# Nanobody design against a Nitrospirillum head-tail joining protein

Target, the head-tail joining protein from Nitrospirillum (possibly one domain of it): MPDVFDVALDALYADPNMACDGVYTPDGGAPVAVRVVWAQPDRDFSSSNGGGVTARATIARIRTSELPAAARGAALVVDGVPYQVDKPTQPGKRRREWHLELSPL

Starting nanobody, numbered sequentially along the chain: QVQLQESGGGLVQPGGSLRLSCAASGSTVRIYAIGWYRQVPGKERELVATILDIGIKFFADSARGRFTISRGNAKNTVYLQMNNLKPEDTAVYYCWSLIREGSWKVTWGQGTQVTVSS

This is the structural model for those sequences.
Amino acid sequence: MPDVFDVALDALYADPNMACDGVYTPDGGAPVAVRVVWAQPDRDFSSSNGGGVTARATIARIRTSELPAAARGAALVVDGVPYQVDKPTQPGKRRREWHLELSPL
Amino acid sequence: QVQLQESGGGLVQPGGSLRLSCAASGSTVRIYAIGWYRQVPGKERELVATILDIGIKFFADSARGRFTISRGNAKNTVYLQMNNLKPEDTAVYYCWSLIREGSWKVTWGQGTQVTVSS
């Protein structure tokens, strides 16, 4: 049976208002077409004190069903704009998504 | 190292067309993406269109339906065909490319002026 959380997650990525097209290219590997949802790093730690306003993470969410592996040093082009993957993580016990910290290229 | 040279800019009347060219030279490294940004003075650069080496294309909403992007027969040249031009398309258009030389790098051209005015 489909997991209701997986169904809801897939619906988020299918929504053209919530997700956009991307291409993930591993270092030395073949590009993979993916859907990307921008995560909001609302934990802007600078806002609690003002002193940390110097950095805001750009985080892309990609389902593990589309991207089984992710690594630092890959390129990710989202809506035609290139980024480098700085830090991949898989939050939560379900591990249904990659969270990729990006720096702009 | 890769060098990019834009050409094809100029003055055109509203409703007209221009074709911009971006020629890449100087290295045999693989070019993973080539695209176009534009900039109006005092504003940030904005994406116009991107084409990947695998043929996938991206367009900004402002360009969709009016502009097309293609790769030339010589493989190192990319064209931006701009149709039904409007005064708000007036900007400096920059070509950029994504390459891998030890690390991912973006290279920018010098820019070509497009002016849409009667």
């Amino acid at each position: 049976m489909p997991d209701v959380f997986d169904v809801a997650l897939d619906a988020l990525y299918a929504d053209p208002n919530m997700a956009c097209d991307g291409v993930y290219t591993p270092d030395g590997g073949a590009p993979v077409a993916v859907r990307v949802v921008w995560a909001q790093p609302d934990r802007d730690f600078s806002s609690s004190n003002g002193g940390g306003v110097t950095a805001r993470a750009t985080i892309a969410r990609i389902r593990t069903s589309e991207l089984p592996a992710a690594a630092r040093g890959a390129a990710l082009v989202v809506d035609g704009v290139p980024y480098q993957v700085d830090k991949p993580t898989q939050p939560g016990k379900r591990r249904r998504e990659w969270h990729l910290e990006l720096s702009p290229l | 190292q890769v060098q990019l040279q834009e050409s094809g800019g100029g003055l055109v009347q509203p409703g007209g067309s221009l074709r911009l060219s971006c020629a890449a030279s100087g290295s045999t490294v693989r070019i993973y993406a080539i695209g176009w940004y534009r900039q109006v003075p005092g504003k940030e650069r904005e994406l116009v269109a991107t084409i990947l080496d695998i043929g996938i294309k991206f367009f900004a909403d402002s360009a969709r339906g009016r502009f097309t992007i293609s790769r030339g027969n010589a493989k190192n040249t990319v064209y931006l065909q701009m149709n039904n031009l409007k005064p708000e398309d007036t900007a400096v258009y920059y070509c950029w490319s994504l390459i891998r030389e030890g690390s991912w790098k973006v290279t920018w051209g010098q820019g070509t002026q497009v002016t849409v005015s009667s």

All structures and binding changes here are computed predictions, not measurements.

## I56F and F58M

In the binder's CDR2, Ile56 grazes target Val23, while Phe58 lies against target Asp21, Asp79 and Gly80. Grafting I56F and F58M onto the starting design loosens its predicted grip, and both are dropped. The candidate has no reliable pose, and neither change can be blamed alone.

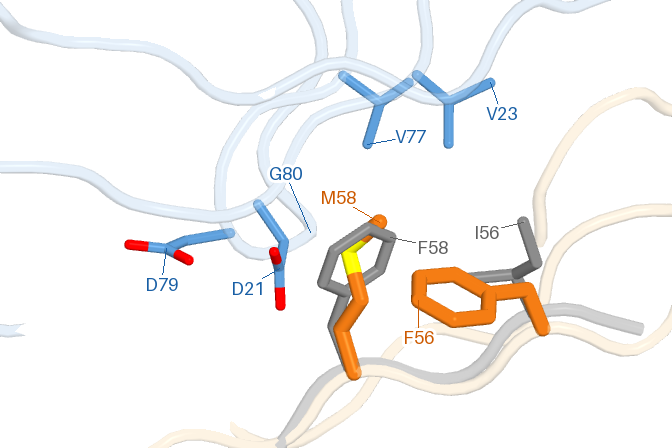
F58M and I56F laid onto the earlier pose near target Asp21, Val23, Val77, Asp79 and Gly80, with old side chains gray, new ones orange and target residues blue. These views use one predicted model apiece and draw its polar contacts as dashes; the text follows the consensus of the predictions, so the two can differ.

## L98W

Leu98 in CDR3 rests on target Pro82. If L98W is applied, predicted binding stays about flat, so leucine remains. The larger ring also reaches target Ala75, Val77 and Leu105, and binder Phe58 picks up target Val77. Binder Arg100 loses its packing against target Asp27, which may offset those gains.

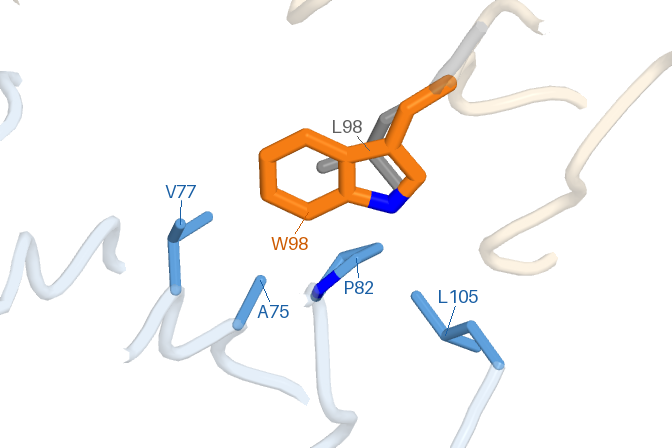
L98W with target Ala75, Val77, Pro82 and Leu105.

## T50W and R100A

Thr50 in CDR2 touches target Gly80 and hydrogen-bonds to its backbone. Arg100 in CDR3 forms a salt bridge with target Asp27. The model suggests that T50W with R100A hinders recognition, and the pair is discarded. No dependable pose emerges. Losing the hydroxyl, losing the charge or crowding target Gly80 could each contribute.

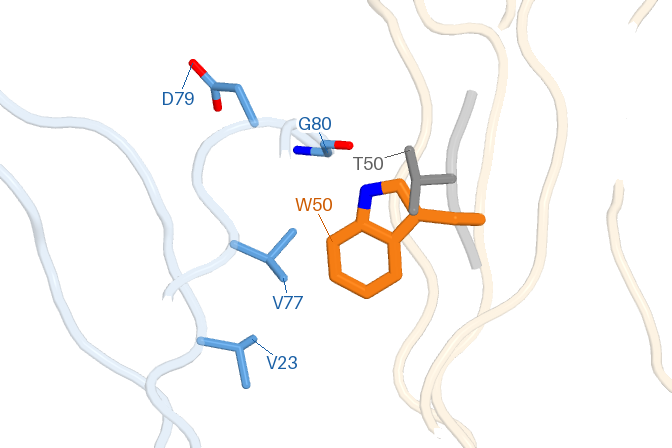
T50W with target Val23, Val77, Asp79 and Gly80.

## W104H and V106F

In CDR3, Trp104 covers target Thr25, Ala74, Ala75, Gln84 and Leu105 and hydrogen-bonds to the target's Gly73 backbone. Val106 meets target Leu105. The W104H and V106F candidate is predicted to be affinity-lowering and is not kept. Its placement is uncertain. Histidine may be too polar for this patch, or phenylalanine too bulky beside it.

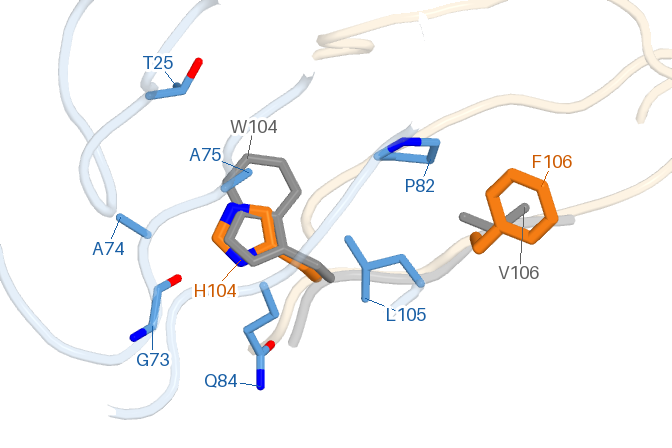
W104H and V106F with target Thr25, Gly73, Ala74, Ala75, Pro82, Gln84 and Leu105.

## F58A and L98N

Binder Phe58 spans target Asp21, Asp79 and Gly80, and binder Leu98 contacts target Pro82. According to the model, F58A with L98N decreases binding, so neither is retained. The complex cannot be placed with confidence, plausibly because both changes remove nonpolar surface from the interface.

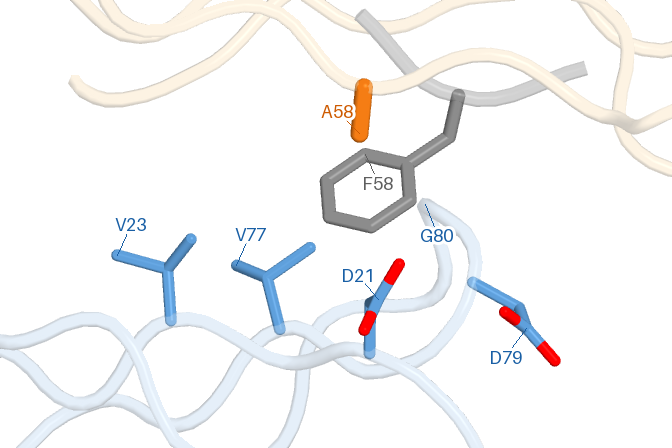
F58A with target Asp21, Val23, Val77, Asp79 and Gly80.

## K57T and E101P

Neither Lys57 in CDR2 nor Glu101 in CDR3 contacts the target consistently. K57T with E101P looks about neutral for predicted binding, and the starting design stays. The new residues also make no lasting contact, which probably explains the tolerance, although binder Phe58 gains target Val77.

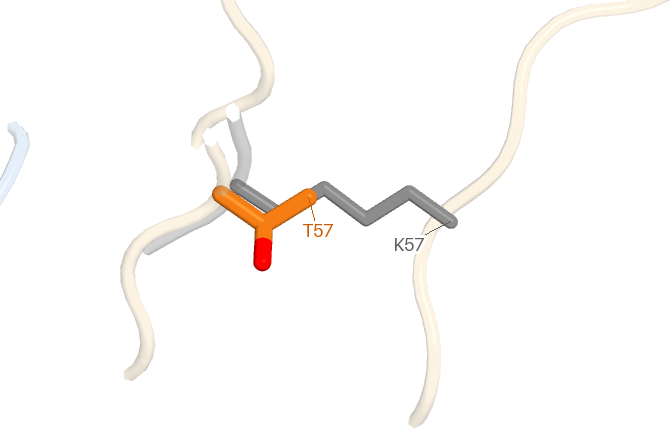
K57T, with no target residue close enough to be drawn.

## L98G

This change removes the binder side chain that sits on target Pro82. Grafting L98G onto the best design so far loosens its predicted grip, so it is left out. No trustworthy pose results. Glycine probably leaves a gap over the target's nonpolar surface and may make CDR3 more flexible.

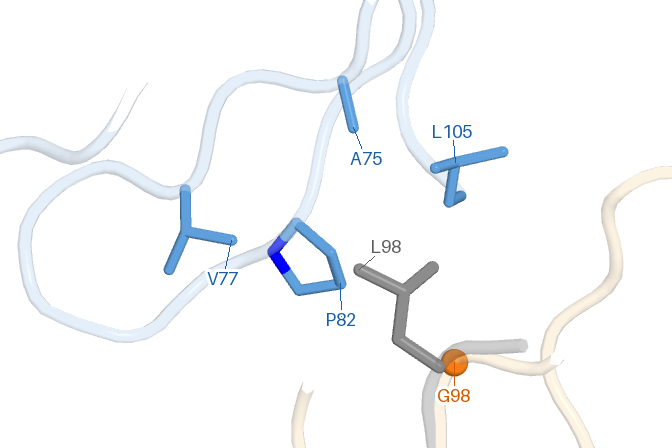
L98G laid onto the earlier pose, with target Ala75, Val77, Pro82 and Leu105.

## L52V and L98F

Leu52 in CDR2 touches target Val23, and Leu98 in CDR3 touches target Pro82. With L52V and L98F applied, predicted binding goes up sharply, and this becomes the best design so far.

Val52 keeps its contact, while Phe98 extends across target Ala75, Val77, Pro82 and Leu105. Binder Phe58 now reaches target Val23, and binder Arg100 loses packing against target Asp27 but keeps the salt bridge. Tryptophan at 98 covered the same residues without benefit, so coverage alone is an unlikely explanation. The shorter valine may let CDR2 settle better, but neither change is isolated.

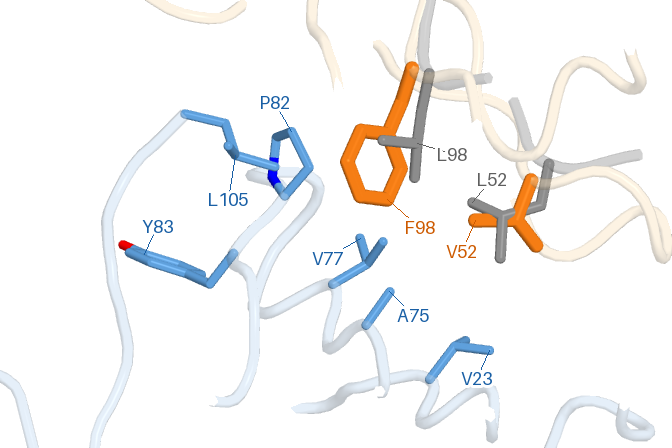
L98F and L52V with target Val23, Ala75, Val77, Pro82, Tyr83 and Leu105.

## R30H and T50I

Arg30 in CDR1 brushes target Gly29 and Pro31, while binder Thr50 hydrogen-bonds to target Gly80. The model suggests that R30H with T50I strongly hinders recognition, and both are dropped. The pose is unresolved. Isoleucine keeps threonine's branching but lacks its hydroxyl, a possible cause alongside the loss of arginine.

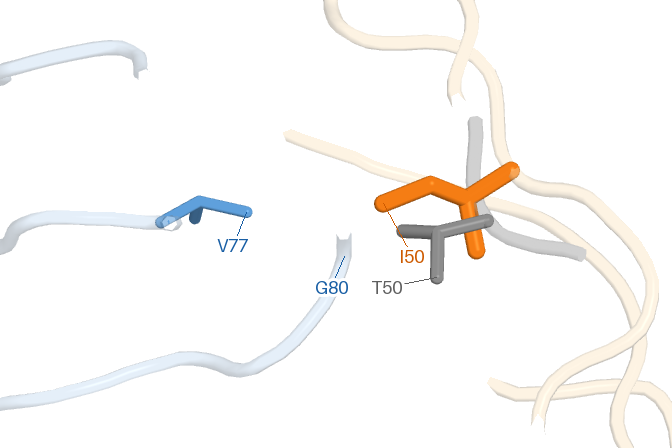
T50I with target Val77 and Gly80.

## I56F and R100H

Binder Ile56 now rests against target Val23, and binder Arg100 pairs with target Asp27. The I56F and R100H candidate is predicted to be strongly affinity-lowering and is set aside. Phe56 contacts target Ala33 instead, and His100 offers target Asp27 a hydrogen bond in place of the salt bridge. A shorter, mostly uncharged side chain probably suits that acid less well, though the shift at 56 may also cost.

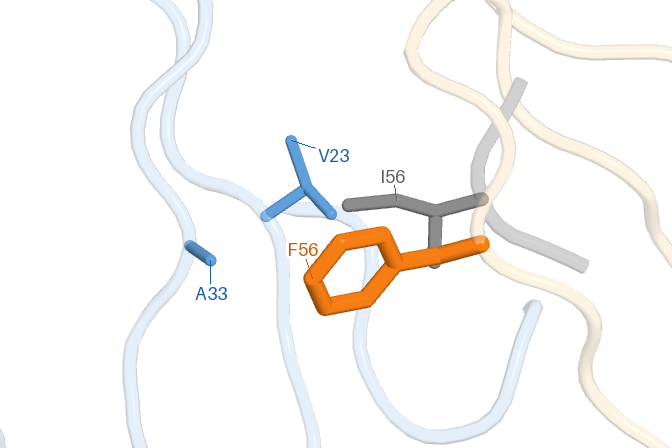
I56F with target Val23 and Ala33.

## W96L

Trp96, at the base of CDR3, lies against target Pro82. According to the model, W96L decreases binding, so tryptophan stays. Leu96 makes no consistent target contact. Proline stacks well against aromatic rings, and leucine is probably too short to substitute here.

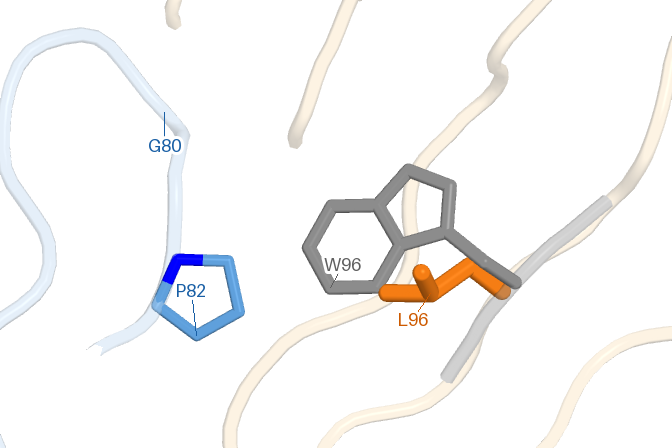
W96L with target Gly80 and Pro82.

## T50S and R100F

Binder Thr50 and Arg100 make polar links to target Gly80 and Asp27, respectively. T50S with R100F is a heavy loser for predicted binding and is not adopted. No reliable pose is found. Serine keeps a hydroxyl but gives up a methyl group, while phenylalanine cannot pair with an acid, so either could matter.

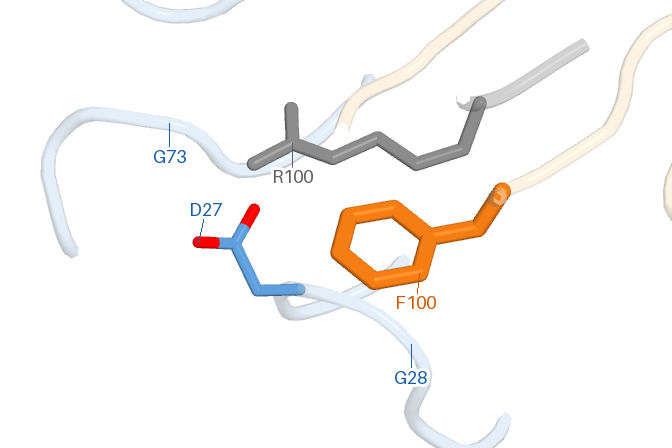
R100F with target Asp27, Gly28 and Gly73.

## Y32R and R100P

Tyr32 in CDR1 leans on target Thr25, and binder Arg100 bridges to target Asp27. Grafting Y32R and R100P onto the best design so far greatly loosens its predicted grip, and both are discarded. The binder's position is uncertain. The new arginine apparently cannot compensate for the lost ring and salt bridge, and proline may also distort CDR3.

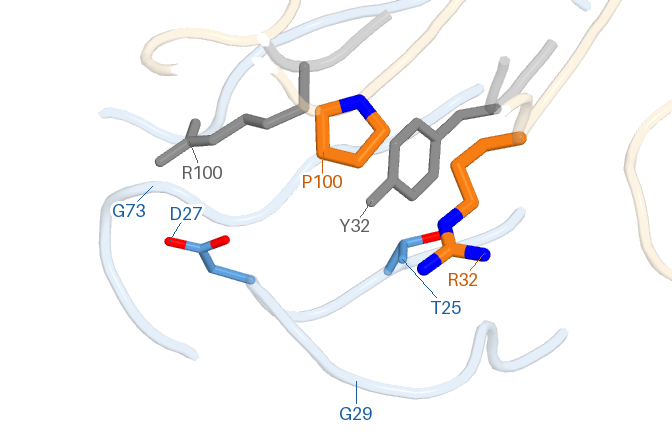
Y32R and R100P with target Thr25, Asp27, Gly29 and Gly73.

## V52I and F58L

Binder Val52 and Phe58 both touch target Val23, with Phe58 also covering target Asp21, Asp79 and Gly80. If V52I and F58L are applied, predicted binding goes down steeply, so neither is kept. There is no dependable pose. Both changes preserve hydrophobic character, which suggests that shape matters at one or both sites.

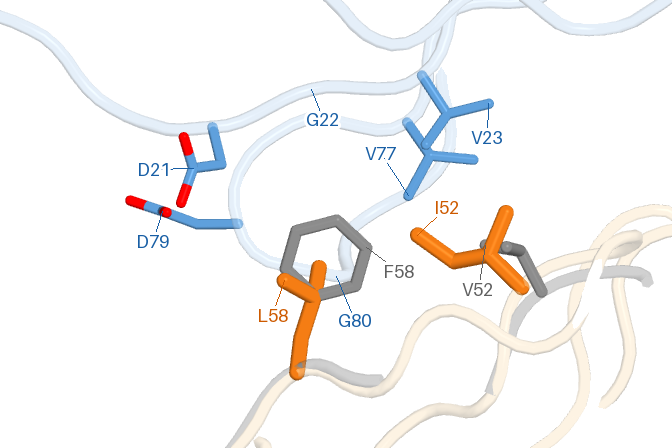
F58L and V52I laid onto the earlier pose, with target Asp21, Gly22, Val23, Val77, Asp79 and Gly80.

## T50S and R100L

The binder's hydrogen bond to target Gly80 comes from Thr50, and its salt bridge to target Asp27 from Arg100. The model suggests that T50S with R100L severely hinders recognition, and the pair is dropped. The pose is unresolved. Leucine, like phenylalanine, offers the acid no charge, but both candidates share T50S, so the cause remains ambiguous.

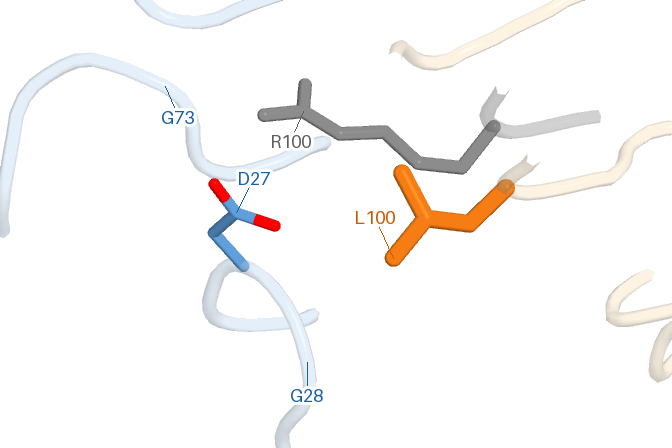
R100L with target Asp27, Gly28 and Gly73.

## W104F

Binder Trp104 hydrogen-bonds to the target's Gly73 backbone and contacts target Ala74, Ala75, Gln84 and Leu105. W104F is predicted to be affinity-enhancing and joins the best design so far.

Phe104 gives up the hydrogen bond but touches all the same residues. Binder Arg100 now bonds to that Gly73 backbone, Arg30 bonds to the target's Gly29 backbone, and Tyr32 reaches target Ala75. The smaller ring may preserve nonpolar contact while letting the neighboring loops settle closer.

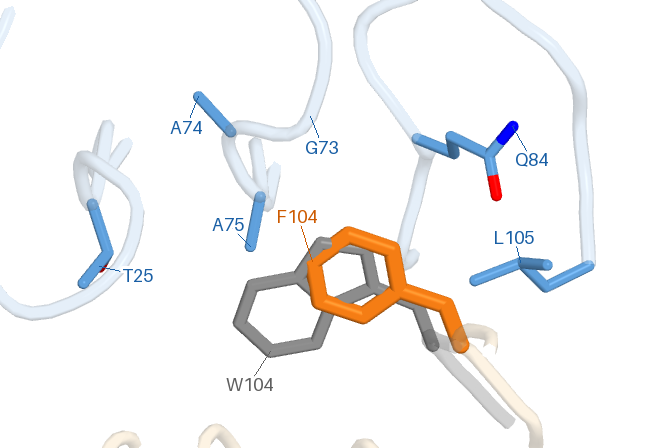
W104F with target Thr25, Gly73, Ala74, Ala75, Gln84 and Leu105.

## F98L and S103R

In CDR3, Phe98 covers target Ala75, Val77, Pro82 and Leu105, while Ser103 has no regular target contact. According to the model, F98L with S103R increases binding, and both are carried forward.

The restored Leu98 only skims target Ala75, Val77 and Leu105, and Arg103 grazes target Gln84. Binder Phe104 gains target Thr25, and Val106 gains target Pro82. Binder Arg30, Tyr32 and Ile56 lose their links to target Gly29, Ala75 and Val23, respectively. These trades do not clearly explain the gain, and neither change can take sole credit.

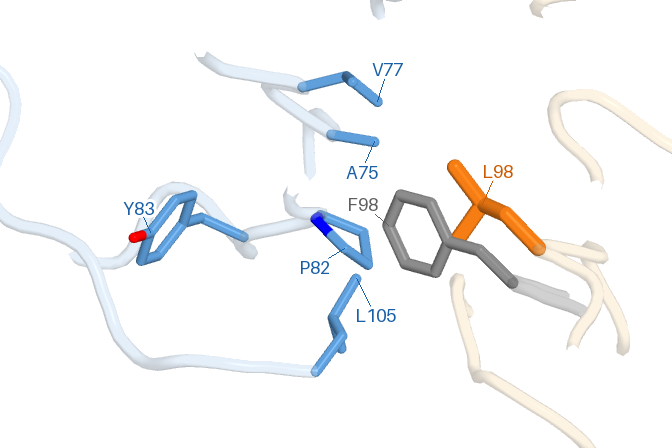
F98L with target Ala75, Val77, Pro82, Tyr83 and Leu105.

## L52V, S103R and W104F together

The best design overall carries these changes, with position 98 back to leucine. It has a confidently modelled interface and is predicted to bind far better than the start.

Final sequence: QVQLQESGGGLVQPGGSLRLSCAASGSTVRIYAIGWYRQVPGKERELVATIVDIGIKFFADSARGRFTISRGNAKNTVYLQMNNLKPEDTAVYYCWSLIREGRFKVTWGQGTQVTVSS

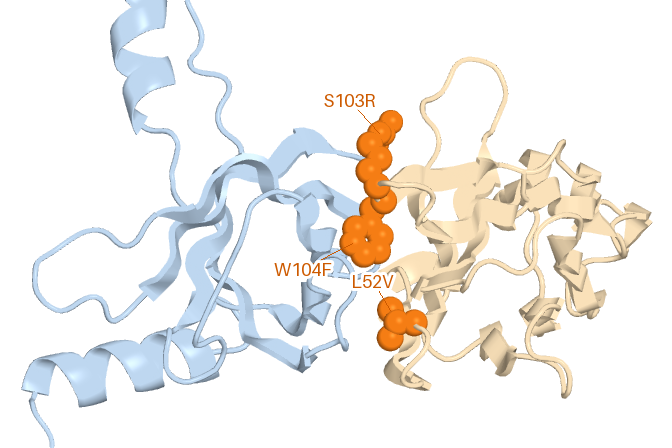
The final complex, with the target pale blue, the binder pale orange and side chains that differ from the start as orange spheres.

## What the predictions favor

The predictions favor nonpolar coverage of the target's strands with well-fitted side chains. On the binder, that means tryptophan at 96 against target Pro82, phenylalanine at 104 over target Thr25, Ala74 and Ala75, and a hydrophobic residue at 98, where leucine suffices. Binder Val52 meets target Val23, Phe58 covers target Val77 and the Asp79–Gly80 loop, and Val106 touches target Pro82 and Leu105. Binder Tyr32, Ile54 and framework Leu47 complete the surface at target Thr25, Pro31 and Gly80, respectively.

The favored polar anchors are binder Thr50, hydrogen-bonded to the target's Gly80 backbone, and binder Arg100, salt-bridged to target Asp27. Every candidate replacing either of these, or Phe58, fares worse, though always alongside a second change.

The predictions argue against glycine at 98, leucine at 96 and adding bulk just to gain contacts. Binder positions 57 and 101, which make no lasting contact, appear more tolerant.